Editing a minibinder against a bacterial PTS EIIA domain

The target is a PTS EIIA type-2 domain-containing protein from Bacillales, and the sequence used may be just one domain of it. Its site is largely helical, with neighbouring loops and a strand completing the surface. Nothing here is measured in the lab: the structures are computed, and each effect is judged from the modelled interface.

Target sequence: MEVRDVIDREAIQLDISVQSREDVLQRMAGQLEASGVLKDKEAYLEAVRAREEQGTTAIGFDVAIPHGKSEGVARSAVAFARLPESIDWSGSGDEARLIFLIAVPKEQAGNEHLQILAALSRKLMHEDFREKLSSAGSPEEVLQALDA

Starting binder, 88 residues: MTIEEVLERLKEYKNAAYIILVEPIEGYPDYEAVVGRVYREDAKSNDDYDELPVPVKKNGEEYFLSPENIAKLKKVAKELGIILIRAQ

A model of the two together, with the target as the first chain:
């Protein structure tokens, strides 16, 4: 599976103006809801918050990968947001500016979630990929970086 | 494997991703199943990984996912350029 198969152009938001992790999550989940990915946004966000409480989803390199398995998710999808500046994602100094929000239906648990995380990780380990995301001028450039 | 053994194995990698997926084991509340996969820089697909599994007991002699051990993993991963992901 490829990340490009689960991320829509509309789910790419560049330089969004937010002040907190909660604001980022609300903004990105709102887009997923508008596109039909989420059938119960609040249930999904509760799962994301619960996952974050078990240990931050900030992974270093100014990247975070918030995720949650929920009955509120209708189909697997990934959203991407870039922030104009890093925020404290963990509340304890783990910063992030490049955010990948991952939604997976609860009945698809384990395997599909691992497949998405593996595919995304294989891209994120490359500094040139992260630099392309940081400098992208449009959602199309983000999609082109994912296609490479 | 112990945390020390995992940390030593990770030194064999650079610019990689280490994904730990933790699932509860039905009927065994003191245990978790841990899937550990390392993707090297040149991995061609999601199936192209090395296994680095860590059996984890919640209440065992060594709890691999303790905050202390996660901090050790994060430190070594950062020094090696490894992305560390704990999935659920």
């Amino acid at each position: 599976m490829e990340v490009r198969d689960v991320i829509d152009r509309e789910a790419i938001q560049l330089d969004i103006s937010v002040q907190s992790r909660e604001d980022v999550l609300q903004r990105m989940a709102g887009q997923l809801e508008a596109s039909g990915v989420l059938k119960d946004k609040e249930a999904y966000l509760e799962a994301v918050r619960a996952r974050e409480e078990q240990g931050t989803t900030a992974i270093g390199f100014d990247v975070a990968i918030p995720h949650g398995k929920s009955e509120g998710v209708a189909r697997s999808a990934v959203a991407f947001a870039r922030l104009p500046e890093s925020i404290d994602w963990s509340g304890s100094g783990d910063e992030a500016r490049l955010i990948f929000l991952i939604a997976v239906p609860k009945e698809q648990a384990g395997n599909e979630h691992l497949q998405i995380l593996a595919a995304l990780s294989r891209k994120l380990m490359h500094e040139d990929f992260r630099e392309k995301l940081s400098s992208a001028g449009s959602p199309e450039e983000v999609l082109q970086a994912l296609d490479a | 494997m112990t945390i020390e053994e995992v940390l030593e194995r990770l030194k064999e990698y650079k610019n990689a991703a280490y994904i730990i997926l933790v699932e509860p084991i039905e009927g065994y509340p003191d245990y978790e199943a841990v899937v550990g996969r390392v993707y090297r820089e040149d991995a061609k697909s999601n199936d192209d990984y090395d296994e680095l599994p860590v059996p984890v007991k919640k209440n065992g002699e060594e709890y691999f996912l303790s905050p202390e051990n996660i901090a050790k993993l994060k430190k070594v991963a950062k020094e090696l350029g490894i992305i560390l992901i704990r999935a659920q």

At the start, binder A17, I19, L21, R37 and Y39 lie along the target helix bearing L114, L117, A118, S121 and R122. Binder I83 and I85 meet a hydrophobic patch, while the C-terminus reaches target R51, Q54 and K69. Each round edits the reference, meaning the best binder so far.

Round 1 makes E41->P, which is predicted to improve binding. The glutamate in this binder loop only grazes target M125 and H126, whereas proline rests against M125 and its backbone hydrogen-bonds to H126. A rigid, nonpolar ring plausibly suits the methionine and steadies the loop. This becomes the reference.

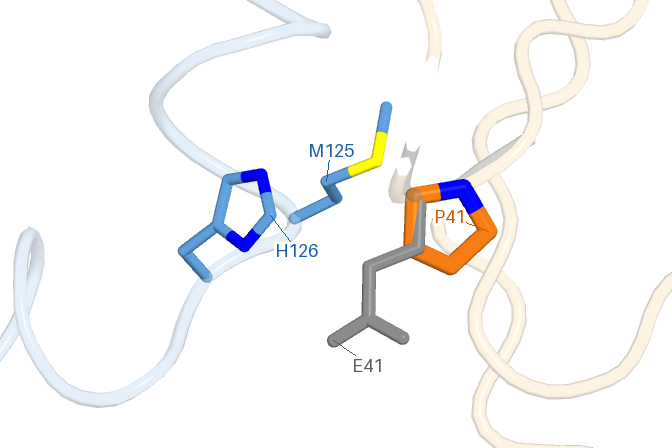
E41->P beside target M125 and H126, with the old side chain gray, the new one orange and target residues blue. Here and below, any dashes link polar atoms that lie close in one sampled model; the text follows the consensus of the predictions, so the two can differ.

Round 2 tries Y39->S, and binding is predicted to weaken sharply. From the binder's second strand, tyrosine covers target A118 and R122, but serine merely brushes M125. The backbone hydrogen bond from binder K44 to target R122 also goes. Serine is probably too small to cover this part of the helix.

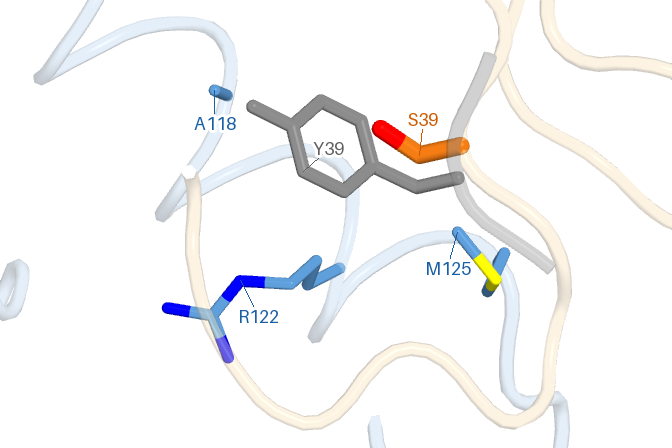
Y39->S with target A118, R122 and M125.

In round 3, Q88->N leaves predicted binding about the same. The terminal glutamine lies against target R51 and hydrogen-bonds to Q54, which the shorter asparagine hardly reaches. Binder A87 gains a backbone hydrogen bond to target H67, while binder I19 and L21 lose some helix packing. The reference keeps glutamine.

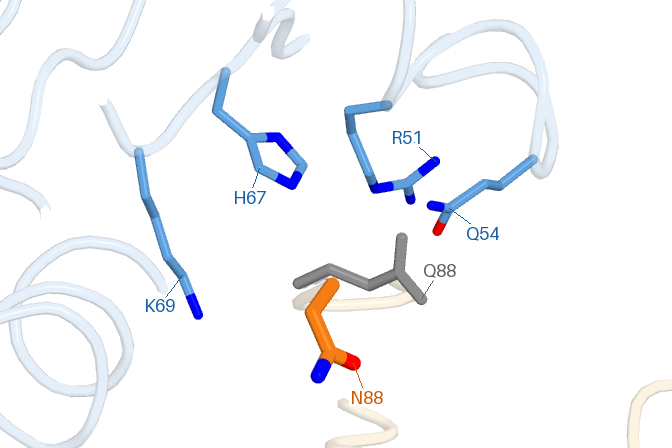
Q88->N with target R51, Q54, H67 and K69.

Round 4 combines E23->S/R37->G/L84->K/R86->M and is predicted to impair binding severely. In the reference, these strand positions supply a salt bridge to target K69, packing on L114, a faint touch on I59 and a backbone hydrogen bond to R51, respectively. The variant has no reliable modelled placement, so the cause cannot be traced.

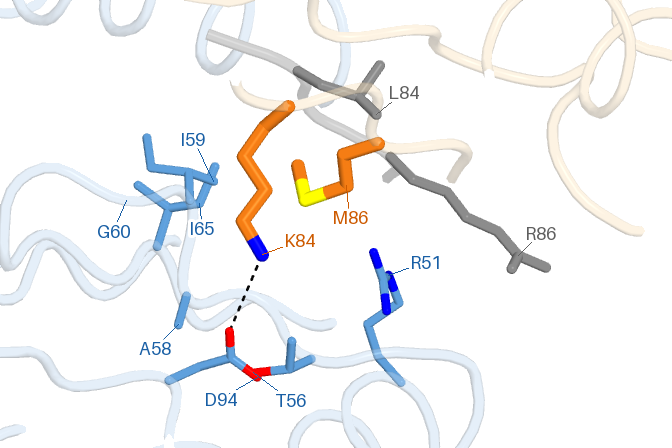
R86->M and L84->K near target R51, I59 and I65.

With A17->I/Y39->L/L84->N/I85->M in round 5, binding is again predicted to weaken greatly. Binder A17 normally sits against target S121, Y39 against A118 and R122, and I85 against I59 and I65. Reshaping them together may spoil the fit, but the new complex is too uncertain to single out an edit.

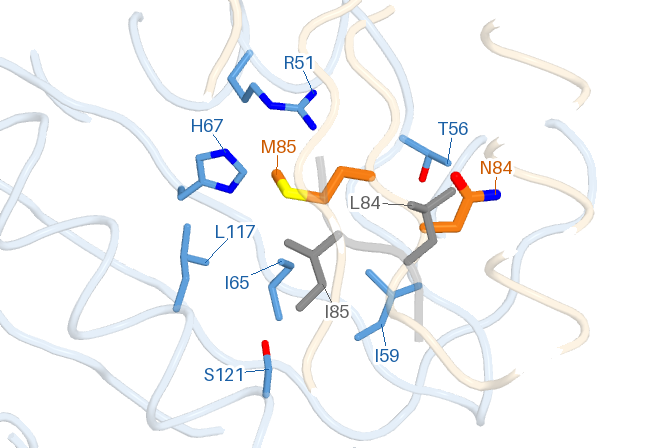
I85->M and L84->N, overlaid on the earlier design's pose, near target I59, I65 and L117.

Round 6 tests Y39->H, with essentially no change in predicted binding. Histidine gives up target A118 but still lies against R122. Binder K44 loses its hydrogen bond, as it does with serine, so that loss alone is unlikely to explain round 2. A flat ring against the arginine seems to matter more. Tyrosine stays.

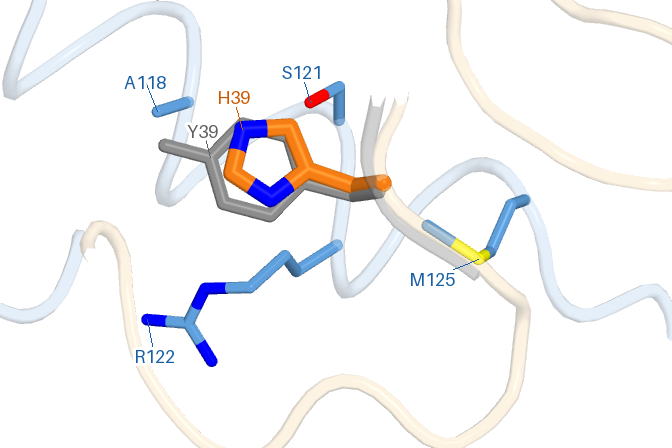
Y39->H with target A118, S121, R122 and M125.

Round 7 brings N15->Q/E23->Y/V35->R/Y39->F, a set predicted to impair binding. Phenylalanine preserves the tyrosine's packing, and position 15 still skims target M125. The salt bridge to target K69 disappears, however, as does packing by binder I19 on target L117 and binder R37 on target L114. Thinner coverage of the helix may be responsible.

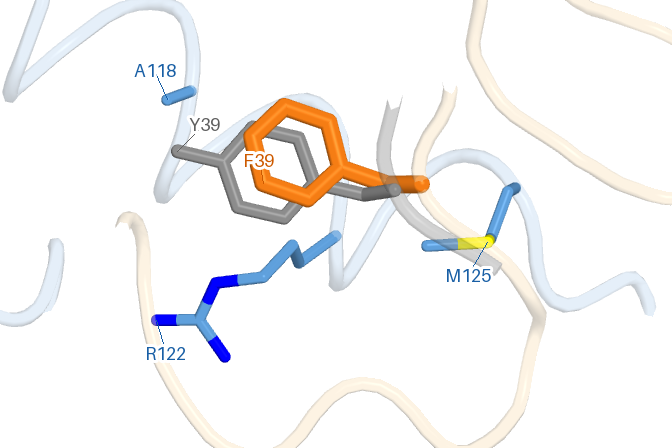
Y39->F with target A118, R122 and M125.

V22->I, in round 8, makes no real difference to predicted binding. Neither side chain at this first-strand position keeps contact with the target, so the extra carbon adds nothing to the interface. The reference stands.

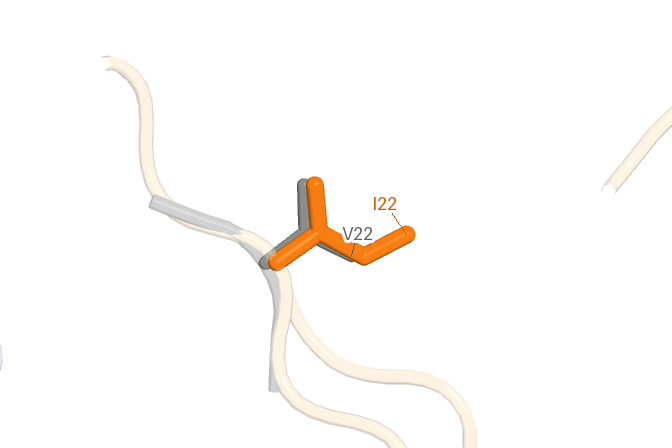
V22->I, with no target residue near enough to draw.

Round 9 makes A17->I/L21->V/E23->Q/L84->K, which is predicted to weaken binding substantially. Isoleucine 17 extends beyond target S121 to R122 and M125, valine 21 still meets target L114, and glutamine 23 drops the salt bridge. Meanwhile binder I19 leaves target L117, and binder I83 leaves target L124. Extra bulk at 17 could be prying these contacts apart, though no variant tests it alone.

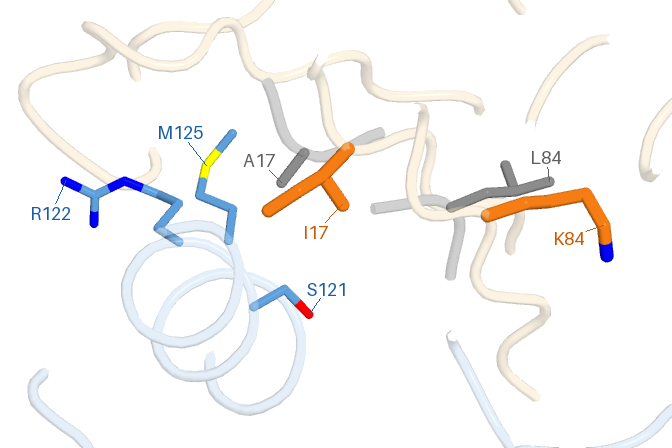
A17->I and L84->K with target S121, R122 and M125.

Round 10 reverses a charge with E23->K, and predicted binding holds about level. The salt bridge to target K69 vanishes, and the lysine finds no lasting partner. The bridge therefore looks dispensable, and is a poor explanation for earlier losses. The edit is not kept.

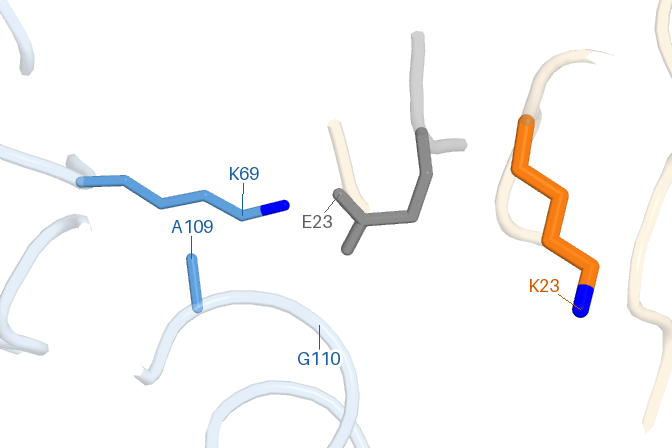
E23->K with target K69, A109 and G110.

Round 11, N15->L/I19->K/E23->H/Q88->N, is predicted to impair binding heavily. No dependable complex emerges. One suspect is lysine 19, which puts a charge where isoleucine packs against target L117, A118 and S121, but the other edits prevent a firm assignment.

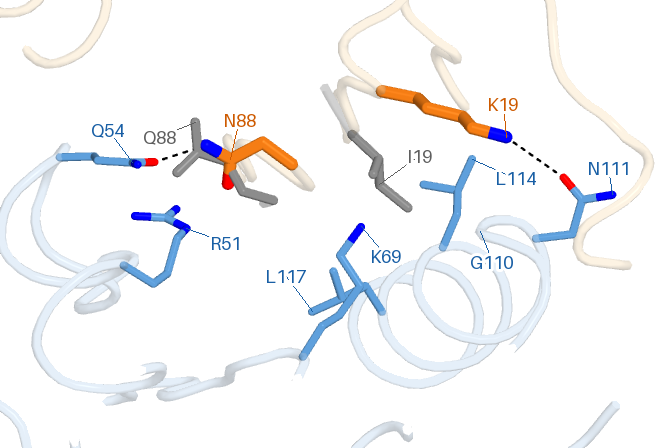
Q88->N and I19->K near target R51, Q54, L114 and L117.

In round 12, L21->D has little effect on predicted binding. Aspartate lies against target L114 as leucine does, and binder A87 gains a backbone hydrogen bond to target H67. This first-strand position may be exposed enough to tolerate a charge. The reference retains leucine.

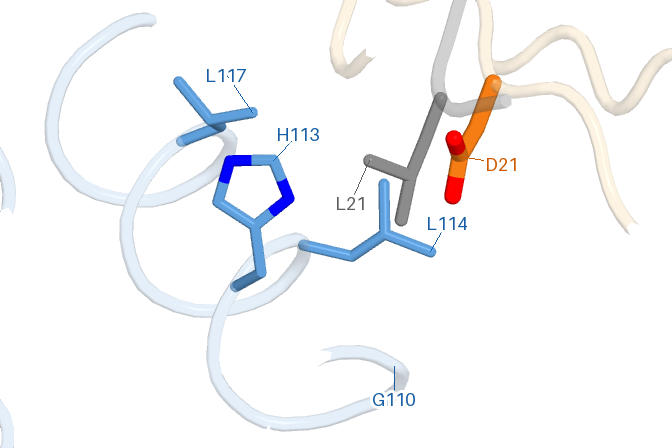
L21->D with target G110, H113, L114 and L117.

Round 13 joins E51->L/P55->A/R86->Q/Q88->N and is predicted to strengthen binding. Binder positions 51 and 55, on the third strand, make no steady target contact before or after. Glutamine 86 keeps the backbone hydrogen bond to target R51, while asparagine 88 trades glutamine's contacts for light touches. Removing a positive charge near target R51 might help, but the contacts show no clear cause. All four edits enter the reference.

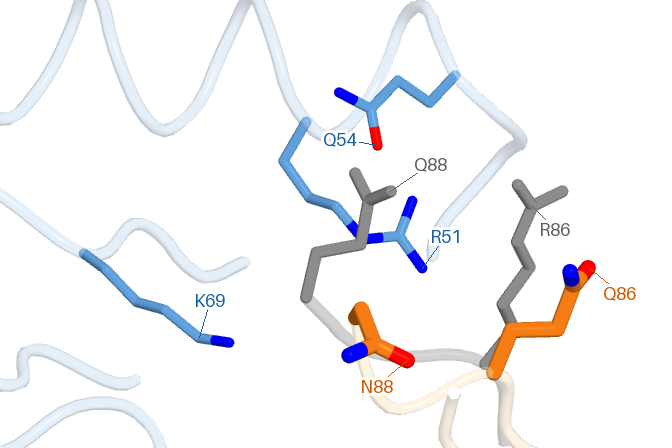
Q88->N and R86->Q with target R51, Q54 and K69.

For L21->I/R40->W/S45->E/G81->W in round 14, binding is predicted to weaken drastically. The original residues only skirt target L114, M125, R122 and F61, respectively. Two tryptophans could crowd the rim of the interface, though the variant cannot be placed reliably enough to tell.

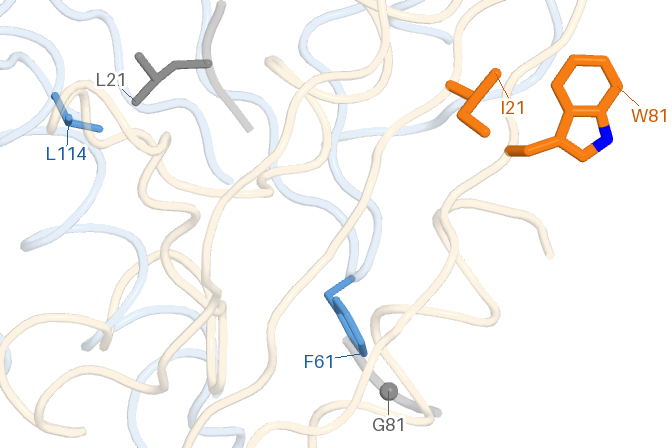
L21->I and G81->W, overlaid on the earlier design's pose, with target F61 and L114.

Round 15 makes A43->L, which is predicted to impair binding greatly. Both residues just brush target R122, so the contacts do not explain the drop. Leucine may disturb the binder loop that presents K44 and N46 to the target.

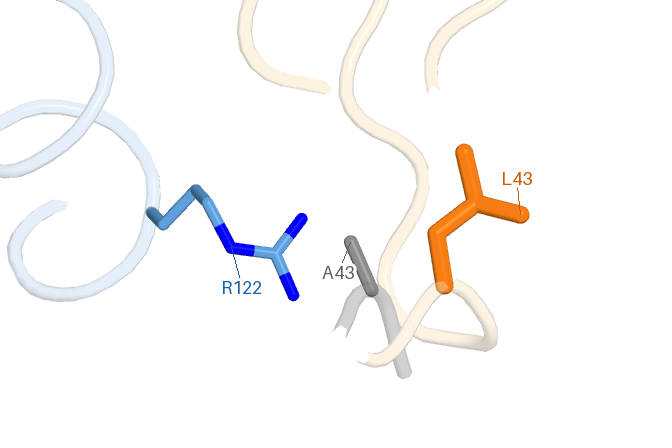
A43->L beside target R122.

Round 16 tries L21->D/G36->A/R40->K/N88->Q, and the set is predicted to weaken binding. Positions 21 and 40 remain marginal, and 36 stays off the target. Glutamine 88 adds a backbone hydrogen bond to target R51, while binder A17 and I85 gain packing on target M125 and I59. These gains leave the decline unexplained.

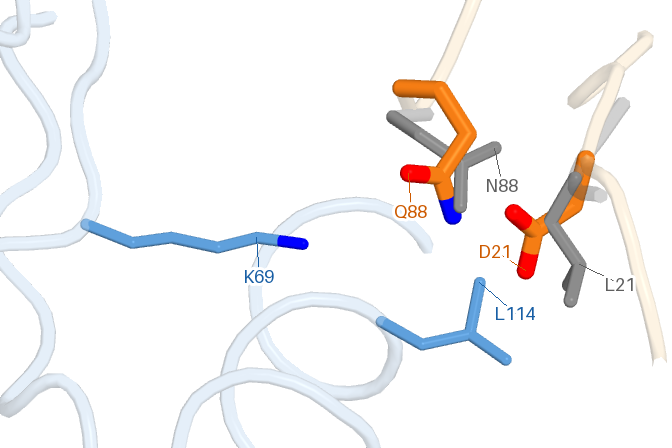
N88->Q and L21->D with target K69 and L114.

R37->Y, in round 17, is predicted to improve binding. Both side chains reach from the second strand to target L114, but an aromatic ring is probably a better partner for leucine than a flexible, charged chain. Packing on target M125 also passes from binder P41 to A17. The reference takes the tyrosine.

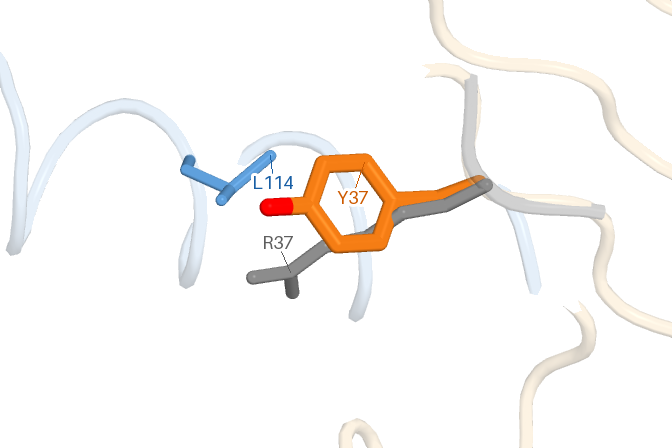
R37->Y beside target L114.

Round 18 makes N88->Q alone, and it is predicted to weaken binding. Unlike asparagine, glutamine packs against target R51 and hydrogen-bonds to Q54 and, through its backbone, to K69 and H113. Target M125 shifts back from binder A17 to P41. The richer contacts do not account for the outcome. Since the two amides are about equal in round 3, the preference for asparagine seems to depend on the surrounding edits.

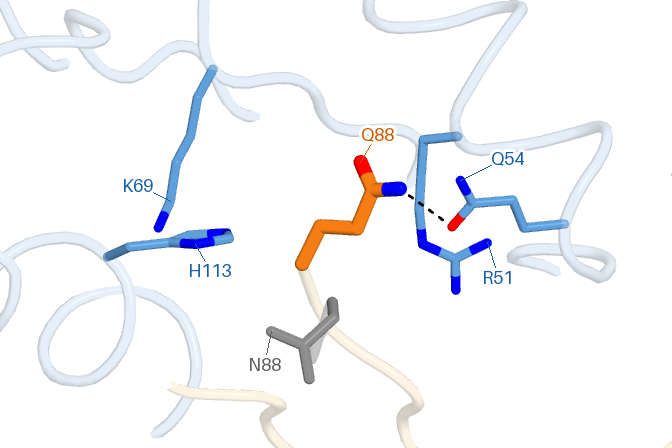
N88->Q with target R51, Q54, K69 and H113.

Round 19 combines Y37->M/A43->D/K44->W/I85->F and is predicted to impair binding severely. It replaces the ring on target L114, two loop residues beside target R122, and the isoleucine against target I65 and L117. With no trustworthy placement for the variant, any of these could be responsible.

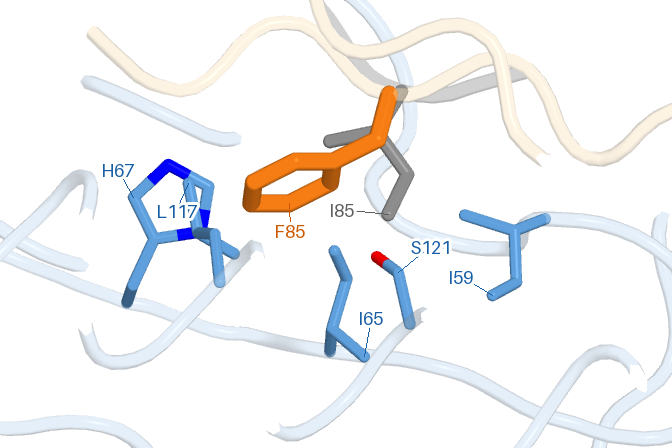
I85->F, overlaid on the earlier design's pose, near target I59, I65, H67 and L117.

The best design is the round 17 reference, carrying R37->Y/E41->P/E51->L/P55->A/R86->Q/Q88->N. It is predicted to bind far better than the start, with a confidently modelled interface.

Final binder: MTIEEVLERLKEYKNAAYIILVEPIEGYPDYEAVVGYVYRPDAKSNDDYDLLPVAVKKNGEEYFLSPENIAKLKKVAKELGIILIQAN

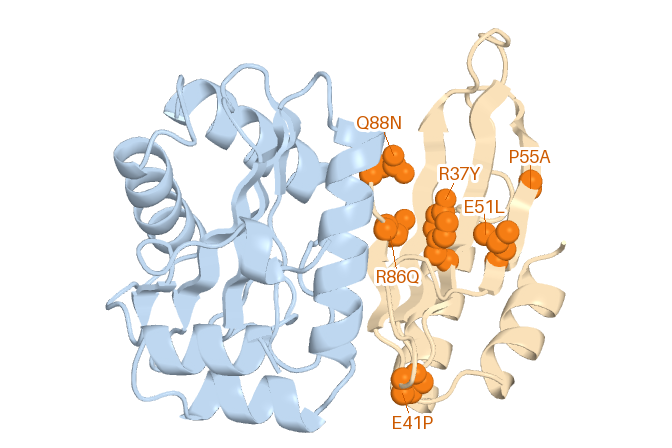
The whole final complex, with the target pale blue, the binder pale orange and side chains that differ from the start as orange spheres.

For this target, the predictions favor covering the helix with rings: tyrosine at binder 37 on target L114, and tyrosine or histidine at 39 on target R122. Binder A17 and I19 complete that face, while I83 meets target I59, F61, L124 and M125, and I85 meets I65 and L117. Keeping 17 small and the other three aliphatic is prudent, though none is tested alone.

In the binder's loop, the predictions favor proline at 41 and alanine at 43. The best model also keeps the K44 backbone bonded to target R122, and N46, never edited, hydrogen-bonded to target Q115, A119 and R122. The binder's C-terminus holds target R51 and H113 through backbone bonds, with asparagine preferred at 88 in this setting. Positions 21 to 23 tolerate the single edits tried. Avoid serine at 39 and leucine at 43, and do not assume that extra contacts mean stronger predicted binding.